Antibody Fv variants against a HicA family toxin

The target is a bacterial HicA family toxin, part of a type II toxin-antitoxin system.

Target sequence: MGKYQKLLSSILSGRSDANIEFDELCRLLERLGFEQRVRGSHHIFRKSGVHERPNLQSTGGKAKPYQVKQVREIITRYKLSE

Starting Fv: VH: EVTLKESGPALVKPTQTLTLTCTFSGFSLTADEMGDGWIRQPPGKALEWLANIHGKDDKHYNPSLKNRLTISKDTSKNQVVLTMTNMDPVDTATYYCARLLDKIIDVWGQGTMVTVSS VL: DIQMTQSPSSLSASVGDRVTITCLASEDIDGWLAWYQQKPGKAPKLLIYAADTLQSGVPSRFSGSGSGTDYTLTISSLQPEDFATYYCQQYVDSAYTFGGGTKVEIK

Folding the sequences together gives this model.
């Protein structure tokens, strides 16, 4: 199982939300077809066909747990893991 | 029910420091998506954002206020405190505290009028 | 800072009219925009967030639309209780800014 498939499974499980590396989450979103724009500390993602535009910030190199949950909900709603 | 109430002086003299306290109930600031913020409105004028605090110590300030602001929280008292230094008559306004859910200002306090005058 | 230009500054309309208020951001805010209603002597109330998502308890006659820099609040059939000032606000980053407000008067 590849690095990003393991990360995706971890996110989808909901059991590791406090331990997701921020840079890895950003790279996963790009692999899922999101374009990233950076504004100060904010990393904003957009993808054609996805209404939501995640607006993510790092805390100590980690993604914020509630933002990992937001990303999980988008991945699930739009079936991006299939 | 979520409630927020602002408290502090109604009258402040120029150059003094304003201290405002937001006392809240019906939610906890321990969840990392929850925050508290301050917004002011001069009489007859538009709303102006002042400061936010989320989670442990994630603080943000209006950059135009040039280090005049300090925000802190005391979760044991369900309070958030804003201080604003070097008050001037142009700072006369209604000051609101508000709840933030994620980045959204979703519940407002009733506001407290602060007049800055000699 | 992102400047929010709101228009018109005031308007008058009759009960039942369709009312449109616009908000222009000085740069792309990616749909991170909220609308507030403020009645005289009261605190603002959230109507819409994420440009087009209606807050719980807000009547369905209120709607939001837009993308990029251009955003619109629409009241499809104005009611007497909609007399208020309306504000847009961007929250794309940590430096929140508000529009100048639109006062809606009911004839």
């Amino acid at each position: 199982m590849g690095k990003y498939q393991k990360l995706l499974s971890s996110i989808l499980s909901g059991r590791s939300d406090a331990n997701i590396e921020f840079d890895e989450l950003c790279r996963l979103l790009e692999r899922l077809g999101f374009e990233q724009r950076v504004r100060g500390s904010h990393h904003i993602f957009r993808k054609s066909g996805v209404h939501e535009r995640p607006n993510l910030q790092s805390t100590g190199g980690k993604a914020k747990p509630y933002q990992v949950k937001q990303v999980r909900e988008i991945i699930t709603r739009y079936k991006l893991s299939e | 029910e979520v409630t927020l109430k602002e408290s502090g002086p109604a009258l402040v003299k120029p150059t003094q420091t304003l201290t405002l306290t937001c006392t809240f109930s019906g939610f906890s600031l321990t969840a990392d998506e929850m925050g508290d913020g301050w917004i002011r409105q001069p009489p007859g004028k538009a709303l102006e954002w002042l400061a936010n605090i989320h989670g442990k110590d994630d603080k943000h300030y209006n950059p135009s206020l040039k280090n005049r602001l300090t925000i802190s929280k005391d979760t044991s008292k369900n309070q958030v405190v804003l201080t604003m230094t070097n008050m001037d008559p142009v700072d006369t306004a209604t000051y609101y505290c508000a709840r933030l859910l994620d980045k959204i200002i979703d519940v407002w306090g009733q506001g407290t009028m602060v007049t800055v005058s000699s | 800072d992102i400047q929010m230009t709101q228009s018109p500054s005031s308007l008058s309309a009759s009960v039942g009219d369709r009312v449109t208020i616009t908000c222009l951001a000085s740069e792309d805010i990616d749909g991170w925009l909220a609308w507030y209603q403020q009645k005289p002597g009261k605190a603002p109330k959230l109507l819409i967030y994420a440009a087009d998502t209606l807050q719980s308890g807000v009547p369905s006659r209120f709607s939001g639309s837009g993308s990029g820099t251009d955003y619109t609040l629409t009241i499809s059939s104005l009611q007497p209780e909609d007399f208020a000032t309306y504000y847009c606000q961007q929250y794309v980053d940590s430096a929140y800014t508000f529009g100048g407000g639109t006062k809606v008067e009911i004839k």

The site is rich in basic side chains. Strands supply Arg37, Arg39, His42, Ile44 and Arg46; loops supply Ser41, His51, Arg53, Asn55, Gln57, Thr59 and Lys64; and Pro65, Tyr66, Gln67 and Gln70 are helical. Target residues have no prefix, while the binder's heavy and light chains are marked H: and L:, each numbered sequentially. At the start, the light chain covers the strand arginines and the heavy chain lies around Tyr66.

All structures and binding outcomes here are computational estimates, and none has been measured. Each variant is made from the running best and compared with it, and its replacements are carried forward only where stated.

1. H:Glu33 to Met, in CDR-H1, is strongly disfavored by the calculation. The glutamate rests against Tyr66, whereas the methionine variant cannot be placed reliably on the target. The side chains are similar in length, so the loss of an acidic group at a basic site is a plausible cause.

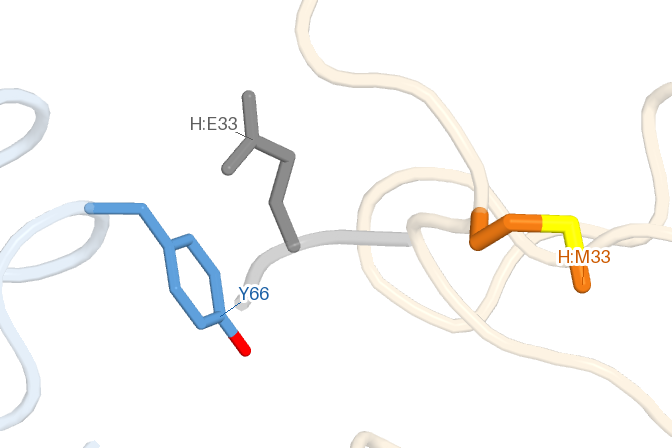
H:Glu33 to Met near Tyr66, overlaid on the earlier design's pose, with the old side chain gray, the new one orange and target residues blue. Only one of the repeated predictions is pictured each time, with dashes for its possible hydrogen bonds; a bond that most other predictions lack is treated as absent in the text.

2. H:Lys56 to Asp and H:His60 to Tyr, both in CDR-H2, are together favored by the calculation. Neither original residue keeps a consistent contact with the target. Now H:Asp56 forms a salt bridge with Lys64, H:Tyr60 hydrogen-bonds to Gln57, and H:Lys103 gains a hydrogen bond to His42. Reversing the charge may turn repulsion into attraction, and tyrosine reaches farther than histidine, but their contributions cannot be separated. Both are carried forward.

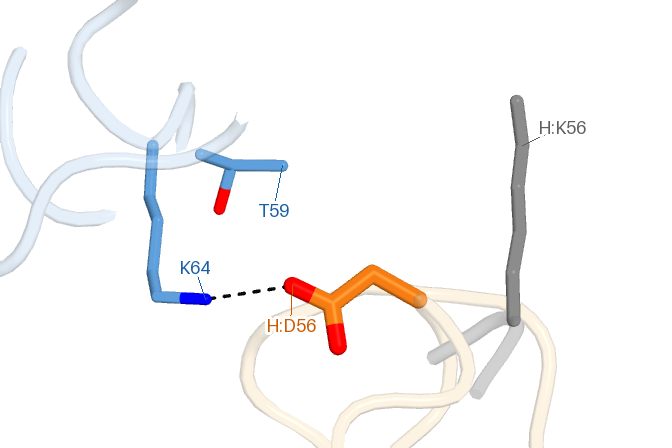
H:Lys56 to Asp, shown with target Thr59 and Lys64.

3. L:Val92 to Trp, in CDR-L3, is heavily disfavored. Valine fits against Arg39 and Ile44 while its backbone hydrogen-bonds to His42 and Asn55. Tryptophan yields no dependable model of the complex. Its large ring may leave too little room for that close backbone approach.

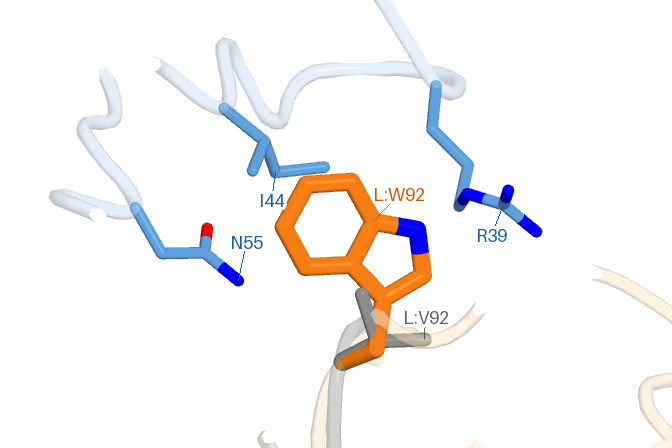
L:Val92 to Trp, overlaid on the earlier design's pose, with target Arg39, Ile44 and Asn55.

4. L:Val92 to Gln is also strongly disfavored by the calculation. The binding arrangement becomes uncertain, so the fate of valine's contacts cannot be followed. Glutamine is much slimmer than tryptophan but longer and more polar than valine, which suggests that the space beside Ile44 suits a compact, nonpolar group.

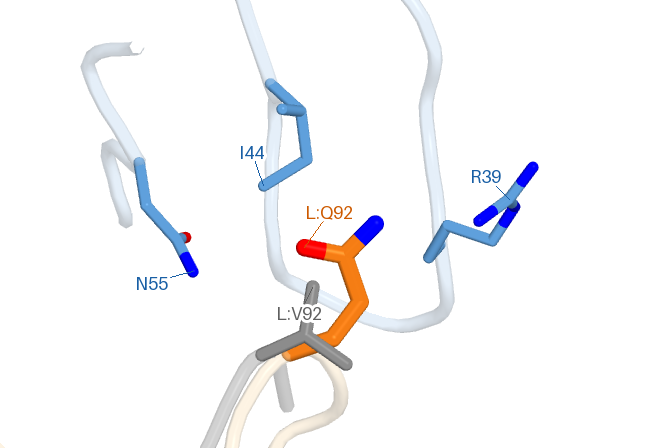
L:Val92 to Gln beside target Arg39, Ile44 and Asn55.

5. H:Asp32 to Val in CDR-H1 is combined with H:Asp56 to Asn, and the calculation disfavors the pair by a wide margin. In the running best, H:Asp32 lies against Pro65 and Tyr66, and H:Asp56 pairs with Lys64. The variant removes both negative charges and has no reliable placement. Either replacement, or both, could be responsible.

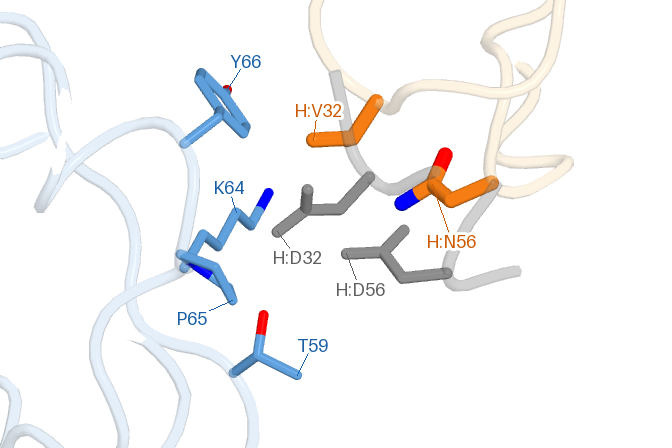
H:Asp32 to Val and H:Asp56 to Asn, with target Thr59, Lys64, Pro65 and Tyr66.

6. H:Asp32 to Ile, made alone, is strongly disfavored. Aspartate's fit against Pro65 and Tyr66 gives way to a complex too uncertain to interpret, even with H:Asp56 intact. Although proline and tyrosine offer nonpolar surface, this position appears to prefer a small polar or acidic residue to a branched hydrophobic one.

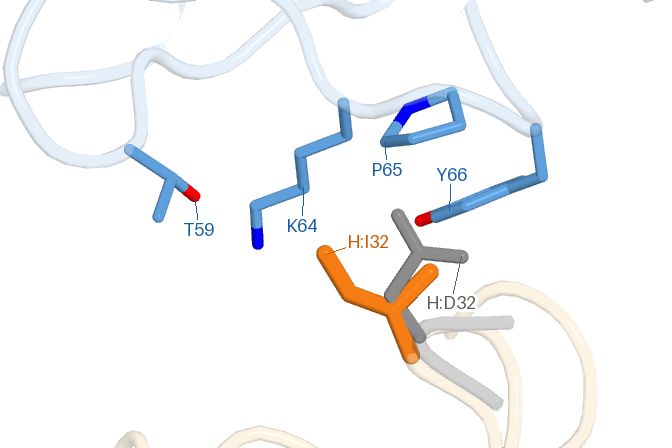
H:Asp32 to Ile, with target Thr59, Lys64, Pro65 and Tyr66.

7. With H:Glu33 to Trp, the design is sharply disfavored. Tryptophan lies against Tyr66 as glutamate does, but H:Asp102 stops packing against that ring and L:Asp52 loses its hydrogen bond to His51. The added bulk may shift the Fv, and, as with methionine, a negative charge is gone.

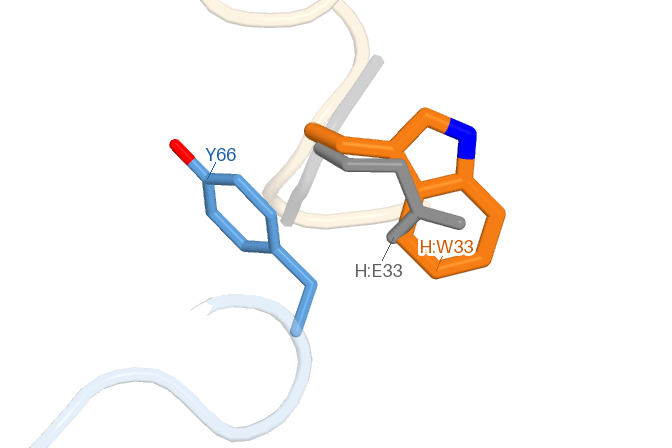
H:Glu33 to Trp next to target Tyr66.

8. H:Asp102 to Glu, in CDR-H3, is favored by the calculation. The longer acid keeps the packing against Tyr66 and the hydrogen bond to Gln70, but gives up the hydrogen bond to Tyr66. Elsewhere, L:Asp30 comes to rest against Arg53, and H:Lys103 loses its hydrogen bonds to His42 and Asn55. The extra methylene may ease the reach to the helix, though the contacts do not clearly explain the gain. This variant becomes the running best.

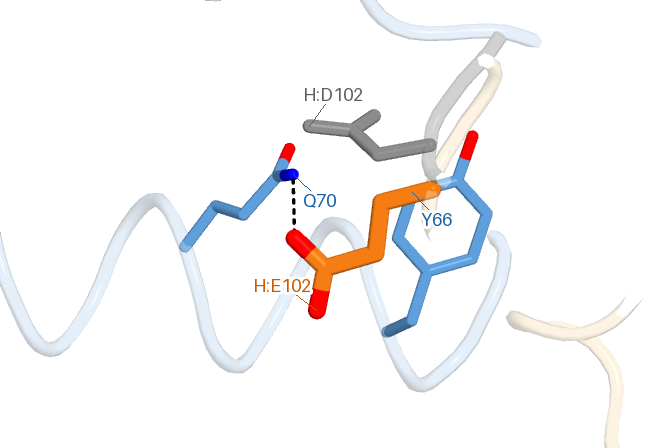
H:Asp102 to Glu, shown with target Tyr66 and Gln70.

9. H:Glu33 to Leu, together with L:Asp93 to Asn in CDR-L3, is strongly disfavored. The original acids sit against Tyr66 and Arg39, respectively, and no trustworthy complex emerges without them. The result agrees with the other nonpolar replacements of H:Glu33, but neutralizing a residue beside Arg39 could also contribute.

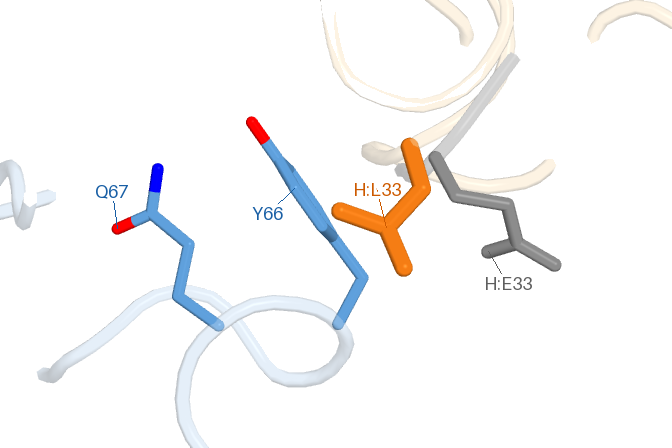
H:Glu33 to Leu, overlaid on the earlier design's pose, with target Tyr66 and Gln67.

10. L:Trp32 to Phe, in CDR-L1, gives a variant that the calculation favors. Tryptophan hydrogen-bonds to the Arg53 backbone and lies against Asn55. Phenylalanine cannot make that bond and instead packs against both residues. H:Lys103 regains its hydrogen bond to His42, while L:Asp30 loses contact with Arg53. The smaller ring may fit this loop well enough to outweigh the lost bond, and it is kept.

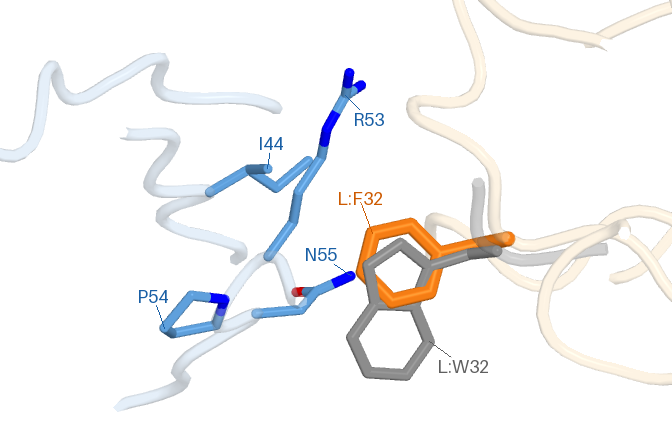
L:Trp32 to Phe among target Ile44, Arg53, Pro54 and Asn55.

11. H:Asp58 to Asn in CDR-H2 and H:Glu102 to Gln are jointly disfavored. The salt bridge from H:Asp58 to Lys64 disappears, leaving asparagine only grazing Thr59 and Lys64. H:Gln102 preserves the contacts with Tyr66 and Gln70, while H:Lys103 loses its bond to His42. The broken salt bridge is the most visible explanation, but both replacements remove a charge and neither is tested alone.

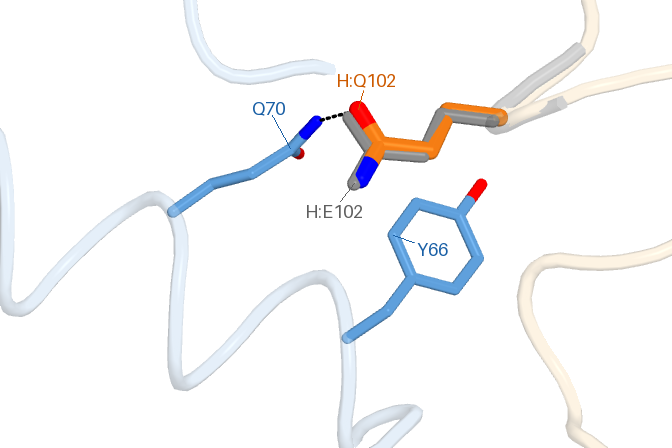
H:Glu102 to Gln, shown with target Tyr66 and Gln70.

12. L:Asp30 to Glu, in CDR-L1, is neither favored nor disfavored. Aspartate already forms salt bridges with Arg37 and Arg46 and touches Ile44. Glutamate retains these, packs against Arg37, and adds a salt bridge and a backbone hydrogen bond to Arg53. The extra contacts bring no predicted advantage, perhaps because a more flexible side chain costs more to hold in place. Aspartate stays.

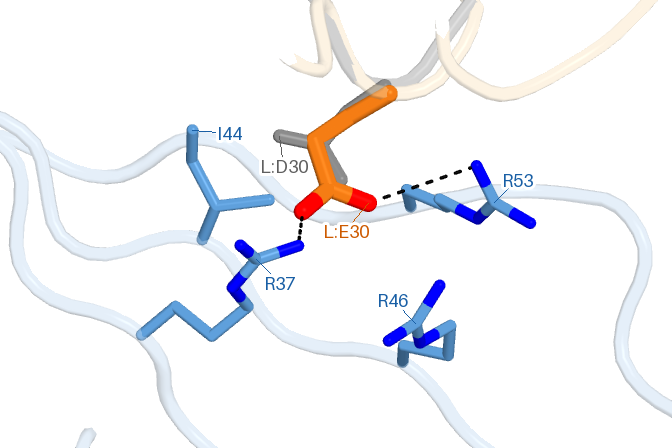
L:Asp30 to Glu among target Arg37, Ile44, Arg46 and Arg53.

13. H:Lys103 to Leu, in CDR-H3, leaves the calculated outcome about the same. Lysine's hydrogen bond to His42 is lost, and leucine only brushes His42, Gln57 and Tyr66, while L:Asp93 gains contact with Arg39. Neither the positive charge nor that hydrogen bond appears essential. The running best keeps lysine.

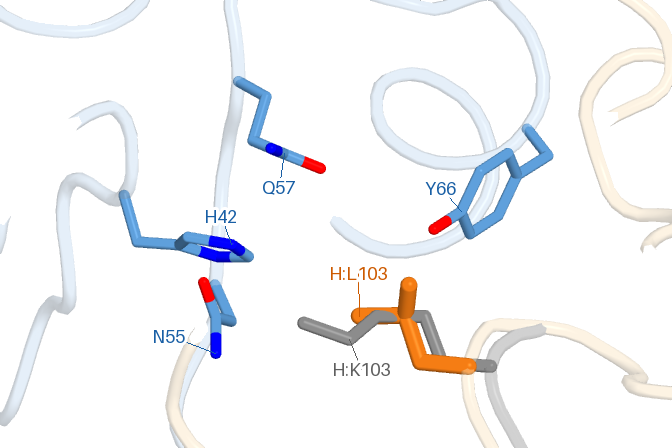
H:Lys103 to Leu, with target His42, Asn55, Gln57 and Tyr66.

14. H:Lys103 to Asp is disfavored by the calculation. A hydrogen bond to Tyr66 takes the place of the one to His42. Since leucine is tolerated, the penalty probably comes from introducing aspartate more than from removing lysine. A carboxylate here may be costly to take out of water, or may repel neighboring H:Glu102.

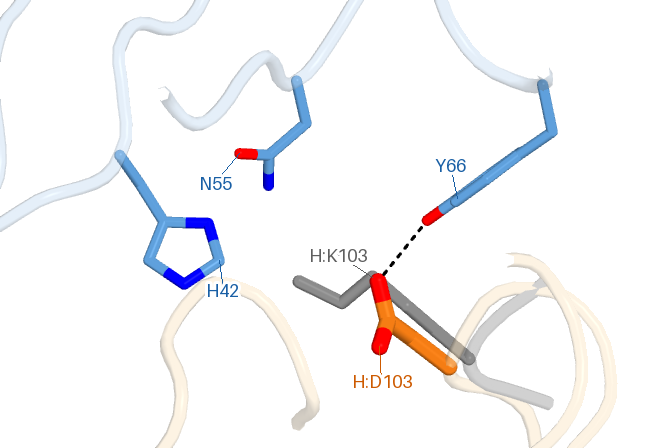
H:Lys103 to Asp, with target His42, Asn55 and Tyr66.

15. H:His54 to Glu, in CDR-H2, is favored. Histidine has no lasting target contact, whereas glutamate forms a salt bridge with Lys64, joining H:Asp56 and H:Asp58. H:Lys103 switches its hydrogen bond from His42 to Gln57, the L:Val92 backbone bonds to His42, and L:Asp93 settles against Arg39. A fuller acidic cluster around Lys64 is the likely benefit, possibly helped by these adjustments. The replacement joins the running best.

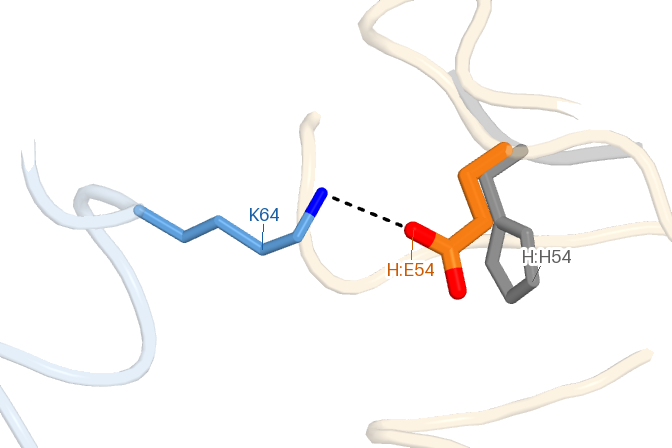
H:His54 to Glu, shown with target Lys64.

16. L:Asp52 to Tyr, in CDR-L2, makes essentially no difference to the calculation. Aspartate by now has only a marginal contact with His51, and tyrosine finds no consistent partner. Tolerance of such a change in size and charge suggests a peripheral position. The replacement is not carried forward.

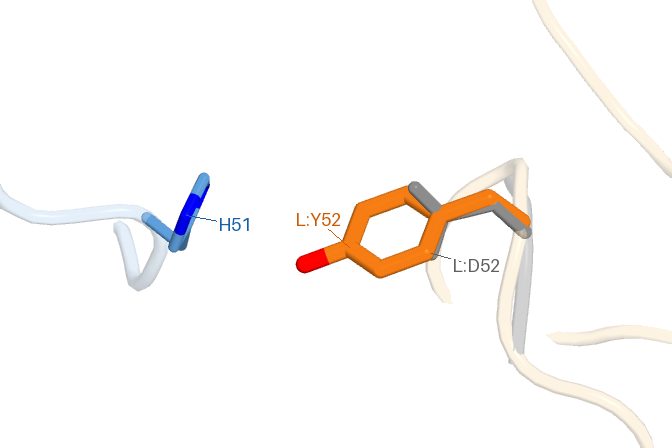
L:Asp52 to Tyr, shown with target His51.

17. L:Val92 to Tyr is strongly disfavored by the calculation. Tyrosine hydrogen-bonds to Arg37, lies against Arg39 and Ile44, and keeps the backbone bond to Asn55. However, valine's backbone bond to His42 is lost, as is the one from the L:Asp28 backbone to Arg37. In keeping with the tryptophan and glutamine results, a larger side chain seems to disturb how the light chain sits.

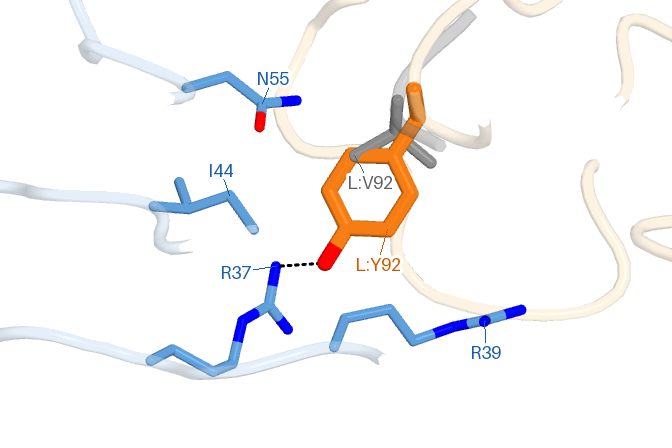
L:Val92 to Tyr among target Arg37, Arg39, Ile44 and Asn55.

The best design overall is variant 15, which carries H:His54 to Glu, H:Lys56 to Asp, H:His60 to Tyr, H:Asp102 to Glu and L:Trp32 to Phe. The calculation strongly favors it over the start and predicts its interface with confidence.

Final Fv: VH: EVTLKESGPALVKPTQTLTLTCTFSGFSLTADEMGDGWIRQPPGKALEWLANIEGDDDKYYNPSLKNRLTISKDTSKNQVVLTMTNMDPVDTATYYCARLLEKIIDVWGQGTMVTVSS VL: DIQMTQSPSSLSASVGDRVTITCLASEDIDGFLAWYQQKPGKAPKLLIYAADTLQSGVPSRFSGSGSGTDYTLTISSLQPEDFATYYCQQYVDSAYTFGGGTKVEIK

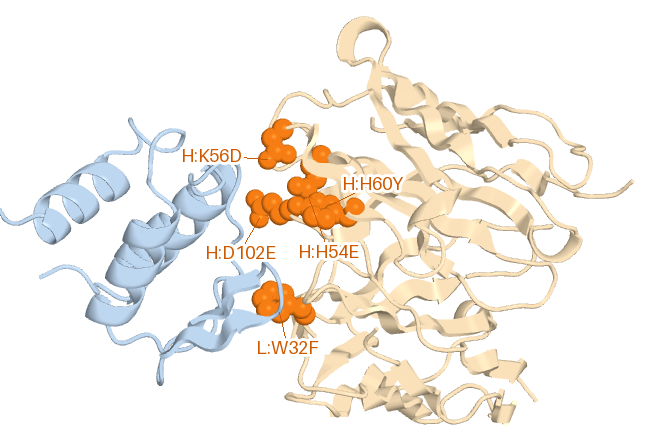
The whole final complex, with the target pale blue, the binder pale orange and side chains that differ from the start as orange spheres.

Against this target, the predictions favor acids placed where they can meet particular basic residues. H:Glu54, H:Asp56 and H:Asp58 gather around Lys64, while L:Glu27 pairs with Arg39, L:Asp28 with Arg46, and either aspartate or glutamate at L:30 with Arg37 and Arg46. Acids are also preferred around Tyr66, with aspartate at H:32 and glutamate at H:33 and H:102, the last also bonding to Gln70.

Elsewhere, the favored design relies on fit and hydrogen bonds. Phenylalanine at L:32 covers Arg53 and Asn55, a compact valine at L:92 presents its backbone to His42 and Asn55, and H:Tyr60 and L:Ser94 bond to Gln57. Tyrosine at L:52 and leucine at H:103 are tolerated without benefit. The predictions argue against hydrophobic replacements at H:32 and H:33, larger side chains at L:92, and aspartate at H:103, where added negative charge is disfavored despite the basic site. Neutralizing the acids around Lys64 also looks unfavorable, though that evidence comes only from paired replacements.